The target is CutA, a divalent-cation tolerance protein from Actinomycetota. Its site combines a helical face around Leu27, Phe71 and His75, strands bearing Trp44 and Asp51, and loops around Val12 and Tyr78.

Target sequence: MTEAALILVSCVSEEEARTIARGLVDLGFAAGVQRFPITSVYTWRGQVVEDPEWLLVIKTRADRFHDVERFVREHHSYEVPQMVMVPITAGHAPYLAWIDEHTA

The starting design is an 80-residue, three-helix minibinder: SGGGEDDEVDRRVREELAEDVERRAREFLQDPGEYTPSKLRRLARMIEGFIRRNPNPSARLLAALALLDVRLEEERKAAQ

Structure prediction before any mutation:
């Protein structure tokens, strides 16, 4: 059983999110990517700020993390982008198989 | 897939993001007073990130970043 995972990445703009998401799928680093607007509260240049951002939910194999990380790091606006992996501990078996197929 | 195909995807993504950053910088320079603090911060982060990855930034990006720094300082002082 190949471990499936979600990778969460926040992007500064819809265009960044869309472009990175398409690249990940084109390269086979993700089986699919959902993107949606969020509001982020964070510290920037010594101040707590609140900004719209876009979240990517990247469906992939856990062993693809470093491929995703390289791609995001090379194209992402932020110097230190939010990029974390959450293992999928259970899922609909045909869906998990689909993830494996498209990230093999 | 093979390295040539992966290189093409990386190049396409790089070009699309570069075009986006340049367009946003051009739009900002045309109307810099109409940007909210949030838009200023996000554009600054975009341009800073782009310059970090690209050692020969355009004069437009450098000019935009310089003006962004001025506008961000103005907004910081206005908020105190």
């Amino acid at each position: 059983m190949t471990e499936a995972a979600l990778i969460l990445v926040s992007c500064v703009s819809e265009e960044e999110a869309r472009t990175i998401a398409r690249g990940l799928v084109d390269l086979g680093f993700a089986a699919g990517v959902q993107r949606f607007p969020i509001t982020s509260v964070y510290t920037w240049r010594g101040q707590v700020v609140e900004d719209p951002e876009w979240l990517l939910v990247i469906k992939t194999r856990a062993d693809r993390f470093h491929d995703v990380e390289r791609f995001v790091r090379e194209h992402h606006s932020y110097e230190v982008p939010q990029m974390v992996m959450v293992p999928i501990t259970a899922g609909h078996a045909p869906y998990l198989a689909w993830i494996d197929e498209h990230t093999a | 897939s093979g390295g040539g195909e992966d290189d093409e995807v990386d190049r396409r993504v790089r070009e699309e993001l570069a075009e986006d950053v340049e367009r946003r910088a051009r739009e900002f320079l045309q109307d810099p007073g109409e940007y909210t603090p949030s838009k200023l911060r996000r554009l600054a982060r975009m341009i800073e990130g782009f310059i970090r990855r690209n050692p020969n930034p355009s004069a437009r990006l450098l000019a935009a970043l310089a003006l962004l720094d001025v506008r961000l300082e103005e907004e910081r002082k206005a908020a105190q």

All structures and outcomes here are computed, not measured, and real binding may differ. Each round modifies the baseline, the best design so far. Residues belong to the binder unless assigned to the target.

## Round 1: Positions 42, 45 and 75

Should we worry that Arg42→Gln, Arg45→His and Glu75→Ala might wreck binding? Arg42 rests on target Val12 and Pro52, Arg45 engages target Tyr42, Tyr78 and Glu53, and Glu75 has no lasting contact.

No, predicted binding improves, and all three are kept. Gln42 hydrogen-bonds to the backbone of target Val12. His45 gives up the salt bridge but sits against target Val12 and Tyr78, still bonding to Tyr42. Shorter polar side chains may suit this patch, though no substitution is isolated.

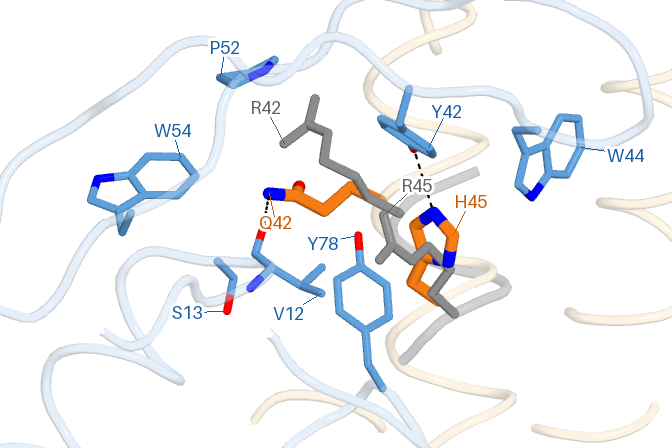
Arg45→His and Arg42→Gln, with old side chains gray and new ones orange, beside target Val12, Tyr42 and Tyr78 in blue. Dashes in these pictures mark polar contacts in a single prediction; the discussion ignores those that don't recur across predictions.

## Round 2: Positions 10 and 38

Would Asp10→Asn and Ser38→Pro make a better binder? Asp10 pairs with target Arg70 and bonds to His75, while Ser38 hydrogen-bonds to target Asp51.

No, the prediction is an equivalent binder, so the baseline stays. Asn10 loses the salt bridge but also the repulsion from target Glu74, perhaps an even trade. Pro38 only grazes the target.

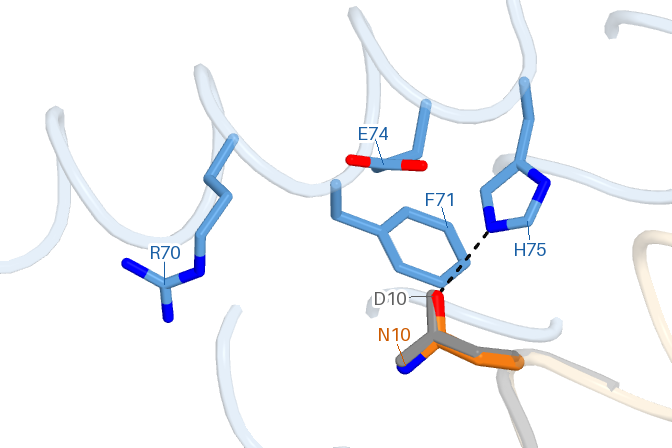
Asp10→Asn near target Arg70, Phe71, Glu74 and His75.

## Round 3: Positions 41, 46 and 52

Do Arg41→Met, Met46→Leu and Arg52→Ser leave affinity intact? Arg41 lies against target Trp44 and Val49 and pairs with Asp51. Met46 brushes target Val12, and Arg52 bonds to the backbone of target Ser77 and Tyr78.

No, predicted affinity drops sharply, and the variant is discarded. It cannot be placed reliably on the target. Losing two arginines probably removes polar anchors from an acidic surface.

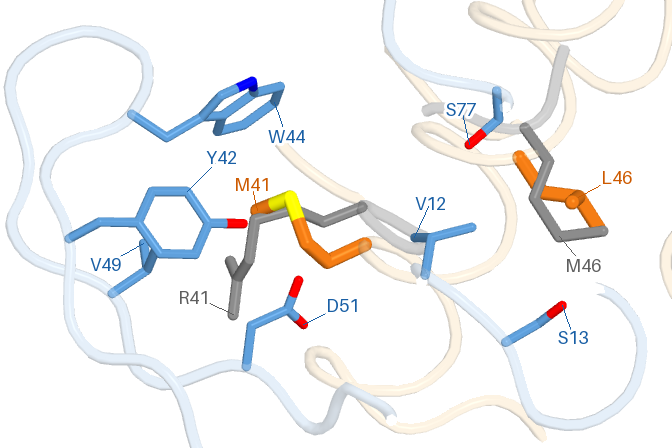
Arg41→Met and Met46→Leu with target Val12, Trp44 and Asp51.

## Round 4: Positions 53 and 69

Would Arg53→Asp and Asp69→Asn help or hurt? Arg53 hydrogen-bonds to the backbone of target Glu74 and His76, and Asp69 pairs with target Arg45.

They hurt badly in the prediction, and neither is kept. No dependable binding arrangement emerges. Aspartate cannot donate arginine's hydrogen bonds and may repel target Glu74, while neutral asparagine cannot form a salt bridge.

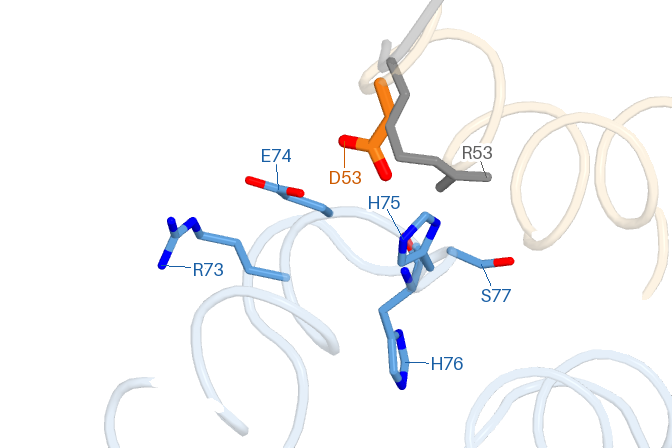
Arg53→Asp, laid onto the earlier design's pose, beside target Glu74, His75 and His76.

## Round 5: Positions 6 and 26

Is there reason to fear Asp6→Val and Arg26→Ala? Asp6 lies against target Leu27, while Arg26 has no regular partner on the target.

No, they are expected to enhance binding, and both join the baseline. Val6 meets the same leucine, and Ala26 stays out of contact. A nonpolar side chain plausibly suits leucine better than a carboxylate does, though the pair shares the credit.

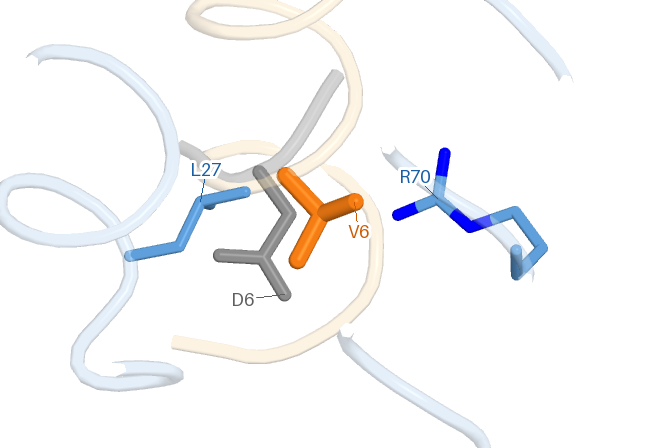
Asp6→Val near target Leu27 and Arg70.

## Round 6: Positions 41 and 42

Would ordering Arg41→Met with Gln42→Asp get us a better binder? Arg41 spans target Trp44, Val49 and Asp51, and Gln42 bonds to the backbone of target Val12.

No, it is predicted to be far worse, so the baseline stands. The modelled complex is too uncertain to read contacts from. Removing a positive charge and adding a negative one near target Asp51 is a likely cause.

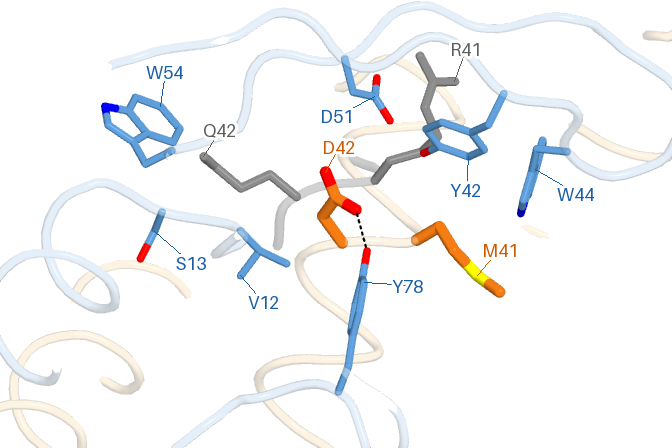
Arg41→Met and Gln42→Asp with target Val12, Trp44 and Asp51.

## Round 7: Positions 16 and 53

Does affinity survive Glu16→Ala and Arg53→Gln? Glu16 touches target Thr19 and pairs with Arg18, close to the like-charged Glu15. Arg53 contacts target His75 and the His76 backbone.

Not fully: computed affinity falls, and both are dropped. Ala16 scarcely reaches target Thr19, while Gln53 bonds to the backbone of target Arg73 and Glu74. Those bonds may not make up for the lost charged interactions.

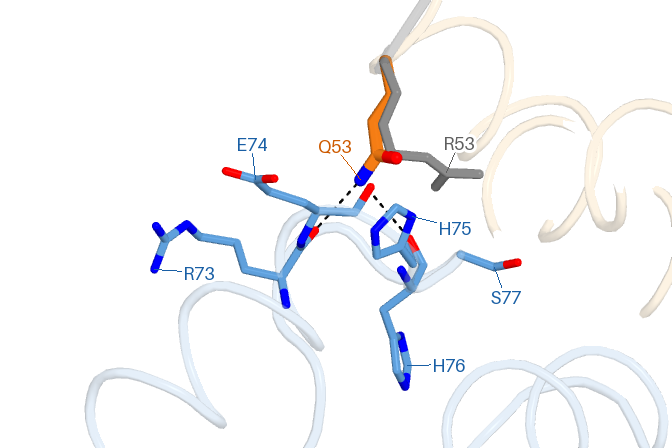
Arg53→Gln beside target Arg73, Glu74, His75 and His76.

## Round 8: Positions 16 and 76

Do Glu16→Asn and Arg76→Trp help or hurt the interaction? Glu16 engages target Arg18 and Thr19, and Arg76 makes a backbone hydrogen bond with target Gln47.

Neither, really: predicted binding is similar, and the baseline remains. Asn16 skims target Thr19, Trp76 leans on target Gln47, and Glu48 gains a salt bridge to target Arg45. Glu16 appears replaceable, which hints that Arg53 mattered more in the previous round.

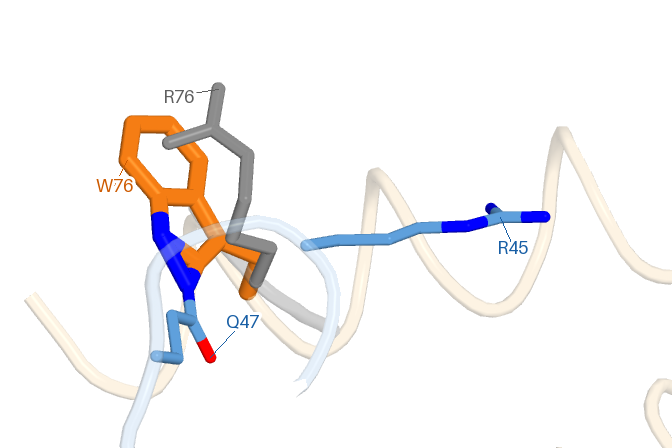
Arg76→Trp near target Arg45 and Gln47.

## Round 9: Positions 10, 72 and 76

Should Asp10→Trp, Leu72→Ala and Arg76→Ser worry us? Asp10 bonds to target Arg70 and His75, Leu72 rests on target Trp44, and Arg76 meets target Gln47.

Yes, binding is predicted to worsen, so none is kept. Trp10 spreads across target Leu27, Arg70, Phe71, Glu74 and His75. Ala72 still touches target Trp44, but Ser76 hardly reaches its partner. Trimming the third helix may cost more than tryptophan adds, or the ring itself may fit poorly.

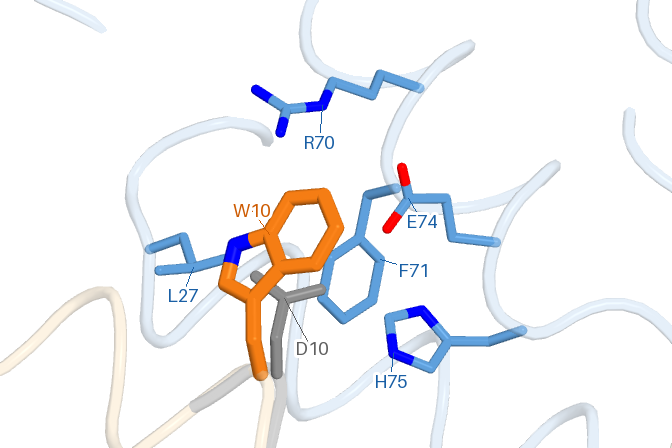
Asp10→Trp among target Leu27, Arg70, Phe71 and His75.

## Round 10: Positions 6, 72 and 80

Would Val6→Gln, Leu72→Phe and Gln80→Arg improve on the baseline? Val6 contacts target Leu27, Leu72 contacts target Trp44, and Gln80 grazes target Gln47.

No, the modelled binder is much worse and is set aside. Gln6 bonds to target Arg70, Phe72 meets target Trp44 and Arg45, and Arg80 finds no stable partner. The binder shifts, pulling Val9 off target Leu27 and Asp10 off target Arg70 and Phe71. Either polarity at 6 or bulk at 72 could be displacing it.

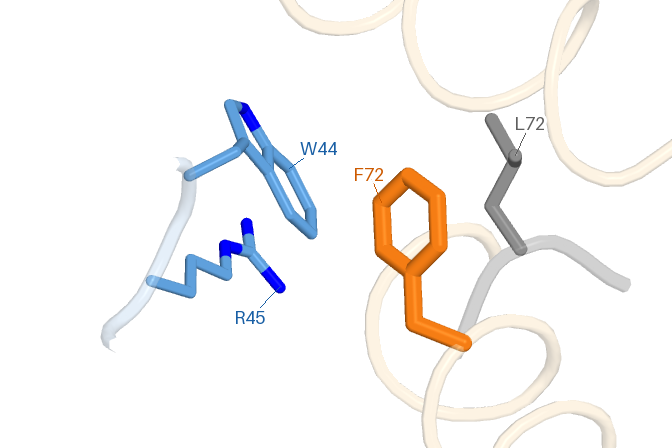
Leu72→Phe beside target Trp44 and Arg45.

## Round 11: Positions 41, 72 and 79

Is affinity preserved with Arg41→Ile, Leu72→Asn and Ala79→Tyr? Arg41 and Leu72 both touch target Trp44, Arg41 also pairs with target Asp51, and Ala79 just reaches target Gln47.

No, predicted affinity falls steeply, and the baseline is retained. The variant has no convincing placement. Disturbing two partners of target Trp44 and a salt bridge together is probably too much.

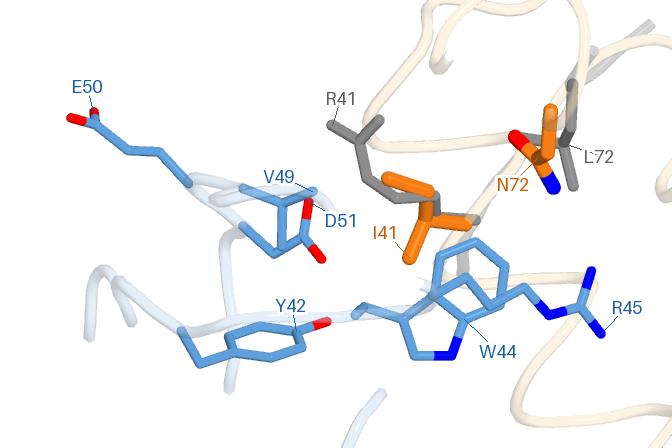
Arg41→Ile and Leu72→Asn with target Trp44, Val49 and Asp51.

## Round 12: Positions 5, 10 and 46

Would Glu5→Leu, Asp10→Ser and Met46→Leu help or hurt? Glu5 only brushes target Leu27, as Met46 does target Val12 and Ser13. Asp10 pairs with target Arg70 but sits near the target's acidic Glu74.

They help, according to the prediction, and all three carry forward. Leu5 settles against target Leu27, Ser10 hydrogen-bonds to target Glu74, and Leu46 nestles against target Val12 and Ser13. Closer nonpolar contact and less repulsion may both contribute.

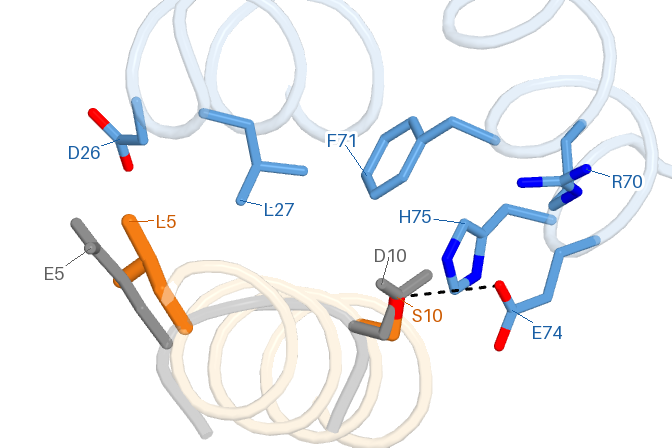
Asp10→Ser and Glu5→Leu near target Leu27, Arg70 and Glu74.

## Round 13: Positions 14, 50 and 70

Need we worry about Arg14→Ser, Phe50→His and Val70→Ile? Only Arg14 consistently contacts the target, through a salt bridge to its Glu74.

No, modelled binding seems unaffected, and the baseline stays. Ser14 hydrogen-bonds to target His75, possibly compensating, while His50 and Ile70 remain outside the interface.

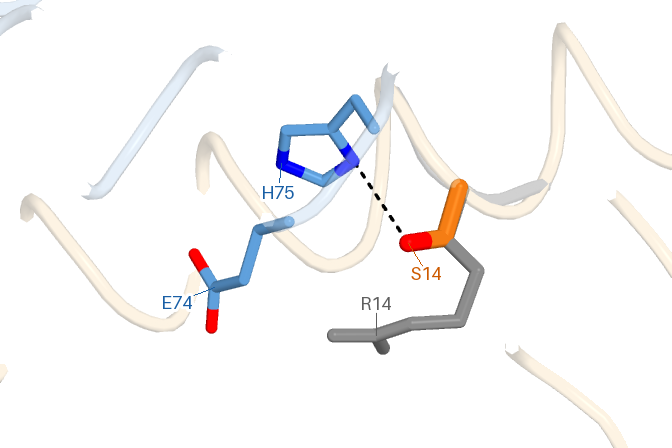
Arg14→Ser beside target Glu74 and His75.

## Round 14: Positions 14, 24 and 31

Would Arg14→Ser give a better binder alongside Arg24→Lys and Asp31→Ala? Arg14 pairs with target Glu74, Arg24 skims target Ser13, and Asp31 has no lasting contact.

No, the computed result is equivalent, so nothing carries forward. Ser14 only grazes target His75, while Lys24 pairs with target Glu15. One salt bridge may be replacing another.

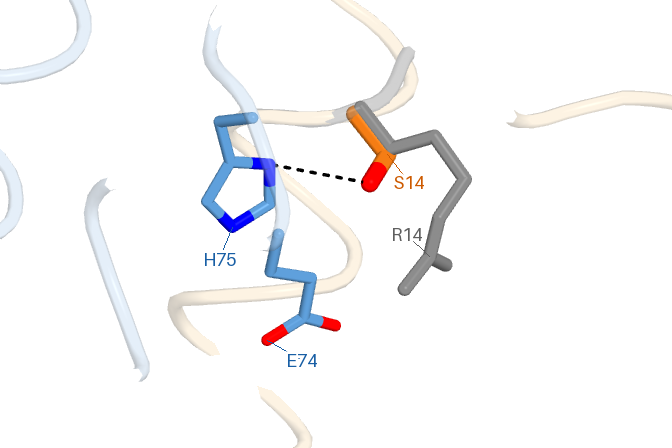
Arg14→Ser with target Glu74 and His75.

## Round 15: Positions 20, 21 and 45

Do Asp20→Asn, Val21→Leu and His45→Arg leave affinity intact? Asp20 touches target Glu15, Val21 is outside the interface, and His45 meets target Val12, Tyr42, Trp44 and Tyr78.

Yes, predicted affinity holds, and the baseline is unchanged. Contacts at 20 and 21 stay the same. The restored Arg45 adds a hydrogen bond to target Tyr78 and a salt bridge to target Glu53, while Leu17 leaves target His75. Either residue seems workable at 45, so histidine alone may not explain the first round's gain.

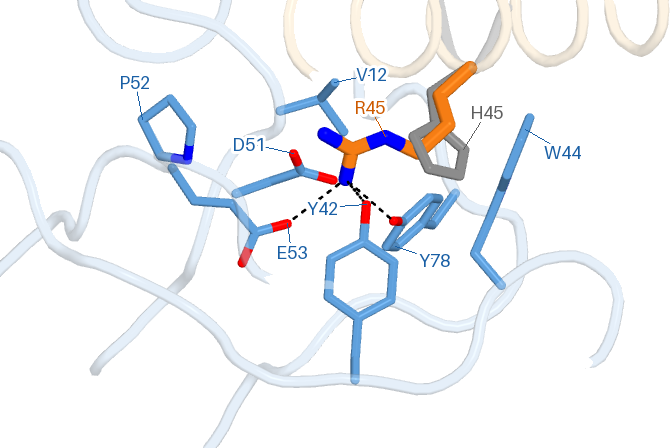
His45→Arg among target Tyr42, Trp44, Glu53 and Tyr78.

## Round 16: Positions 10, 17 and 42

Will Ser10→Tyr, Leu17→Asn and Gln42→Phe help or hurt? Ser10 bonds to target Glu74, Leu17 lies across target Glu15, Thr19 and His75, and Gln42 bonds to the backbone of target Val12.

They are predicted to hurt greatly and are dropped. Tyr10 contacts the target's helical face and Phe42 its Val12 and Ser13, but both hydrogen bonds vanish. Asn17 makes only faint contact, and Leu5, Val9 and Glu16 each lose a partner. Bulk at 10 and polarity at 17 may unseat the first helix.

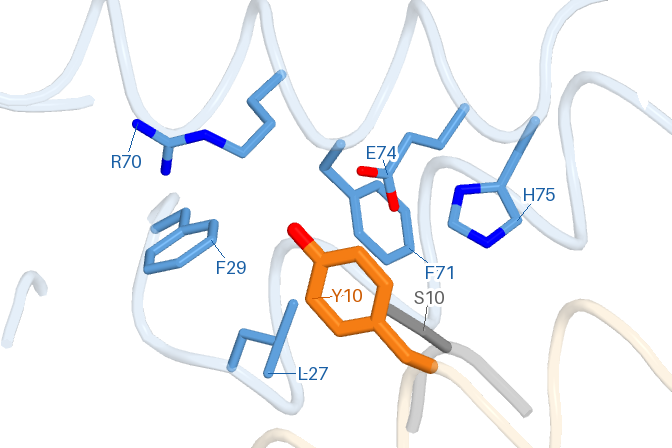
Ser10→Tyr near target Leu27, Phe71, Glu74 and His75.

## Round 17: Positions 1 and 44

Could Ser1→Asn and Ala44→Val wreck binding? Neither original residue holds a persistent contact in the baseline.

No, they are expected to leave binding alone, and the baseline stands. Asn1 stays free, and Val44 reaches target Trp44. The contacts do not explain why that brings no gain.

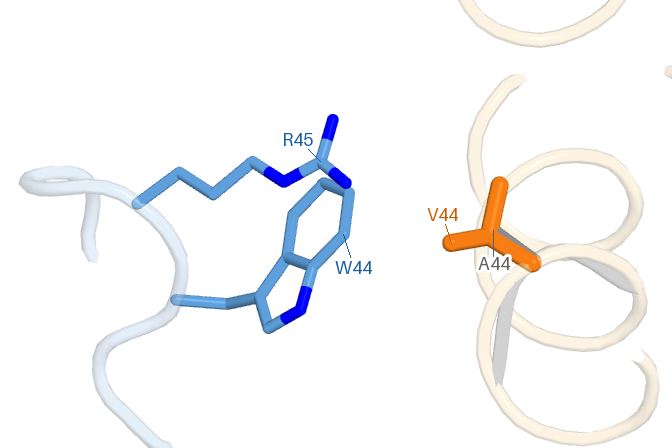
Ala44→Val beside target Trp44 and Arg45.

## What CutA wants from a binder

The best design comes from round 12, with a confidently modelled interface and far better predicted binding than the start. It carries Glu5→Leu, Asp6→Val, Asp10→Ser, Arg26→Ala, Arg42→Gln, Arg45→His, Met46→Leu and Glu75→Ala.

Final sequence: SGGGLVDEVSRRVREELAEDVERRAAEFLQDPGEYTPSKLRQLAHLIEGFIRRNPNPSARLLAALALLDVRLEEARKAAQ

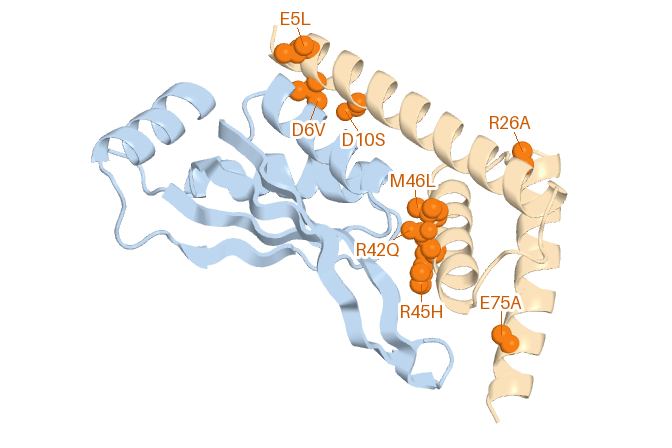
The final complex, with the target pale blue, the binder pale orange and side chains that differ from the start as orange spheres.

Because the substitutions come in groups, preferences at single positions are inferences. On the first helix, the predictions favor aliphatic side chains at 5, 6, 9, 13 and 17, covering target Leu27, Phe71, Thr19 and His75, with a small polar residue at 10.

On the second helix, they favor Arg41 against target Trp44 and Asp51, and Arg52 and Arg53 bonding to the target backbone from Glu74 to Tyr78. Around target Val12, they favor glutamine at 42, histidine or arginine at 45, and leucine at 46. Acidic residues at 48 and 69 pair with target Arg45, and Leu72 on the third helix covers target Trp44.

Avoid replacing Arg41, Arg53 or Leu72, or putting a large aromatic at 10: every variant that does so is predicted to bind worse, even when it gains new contacts.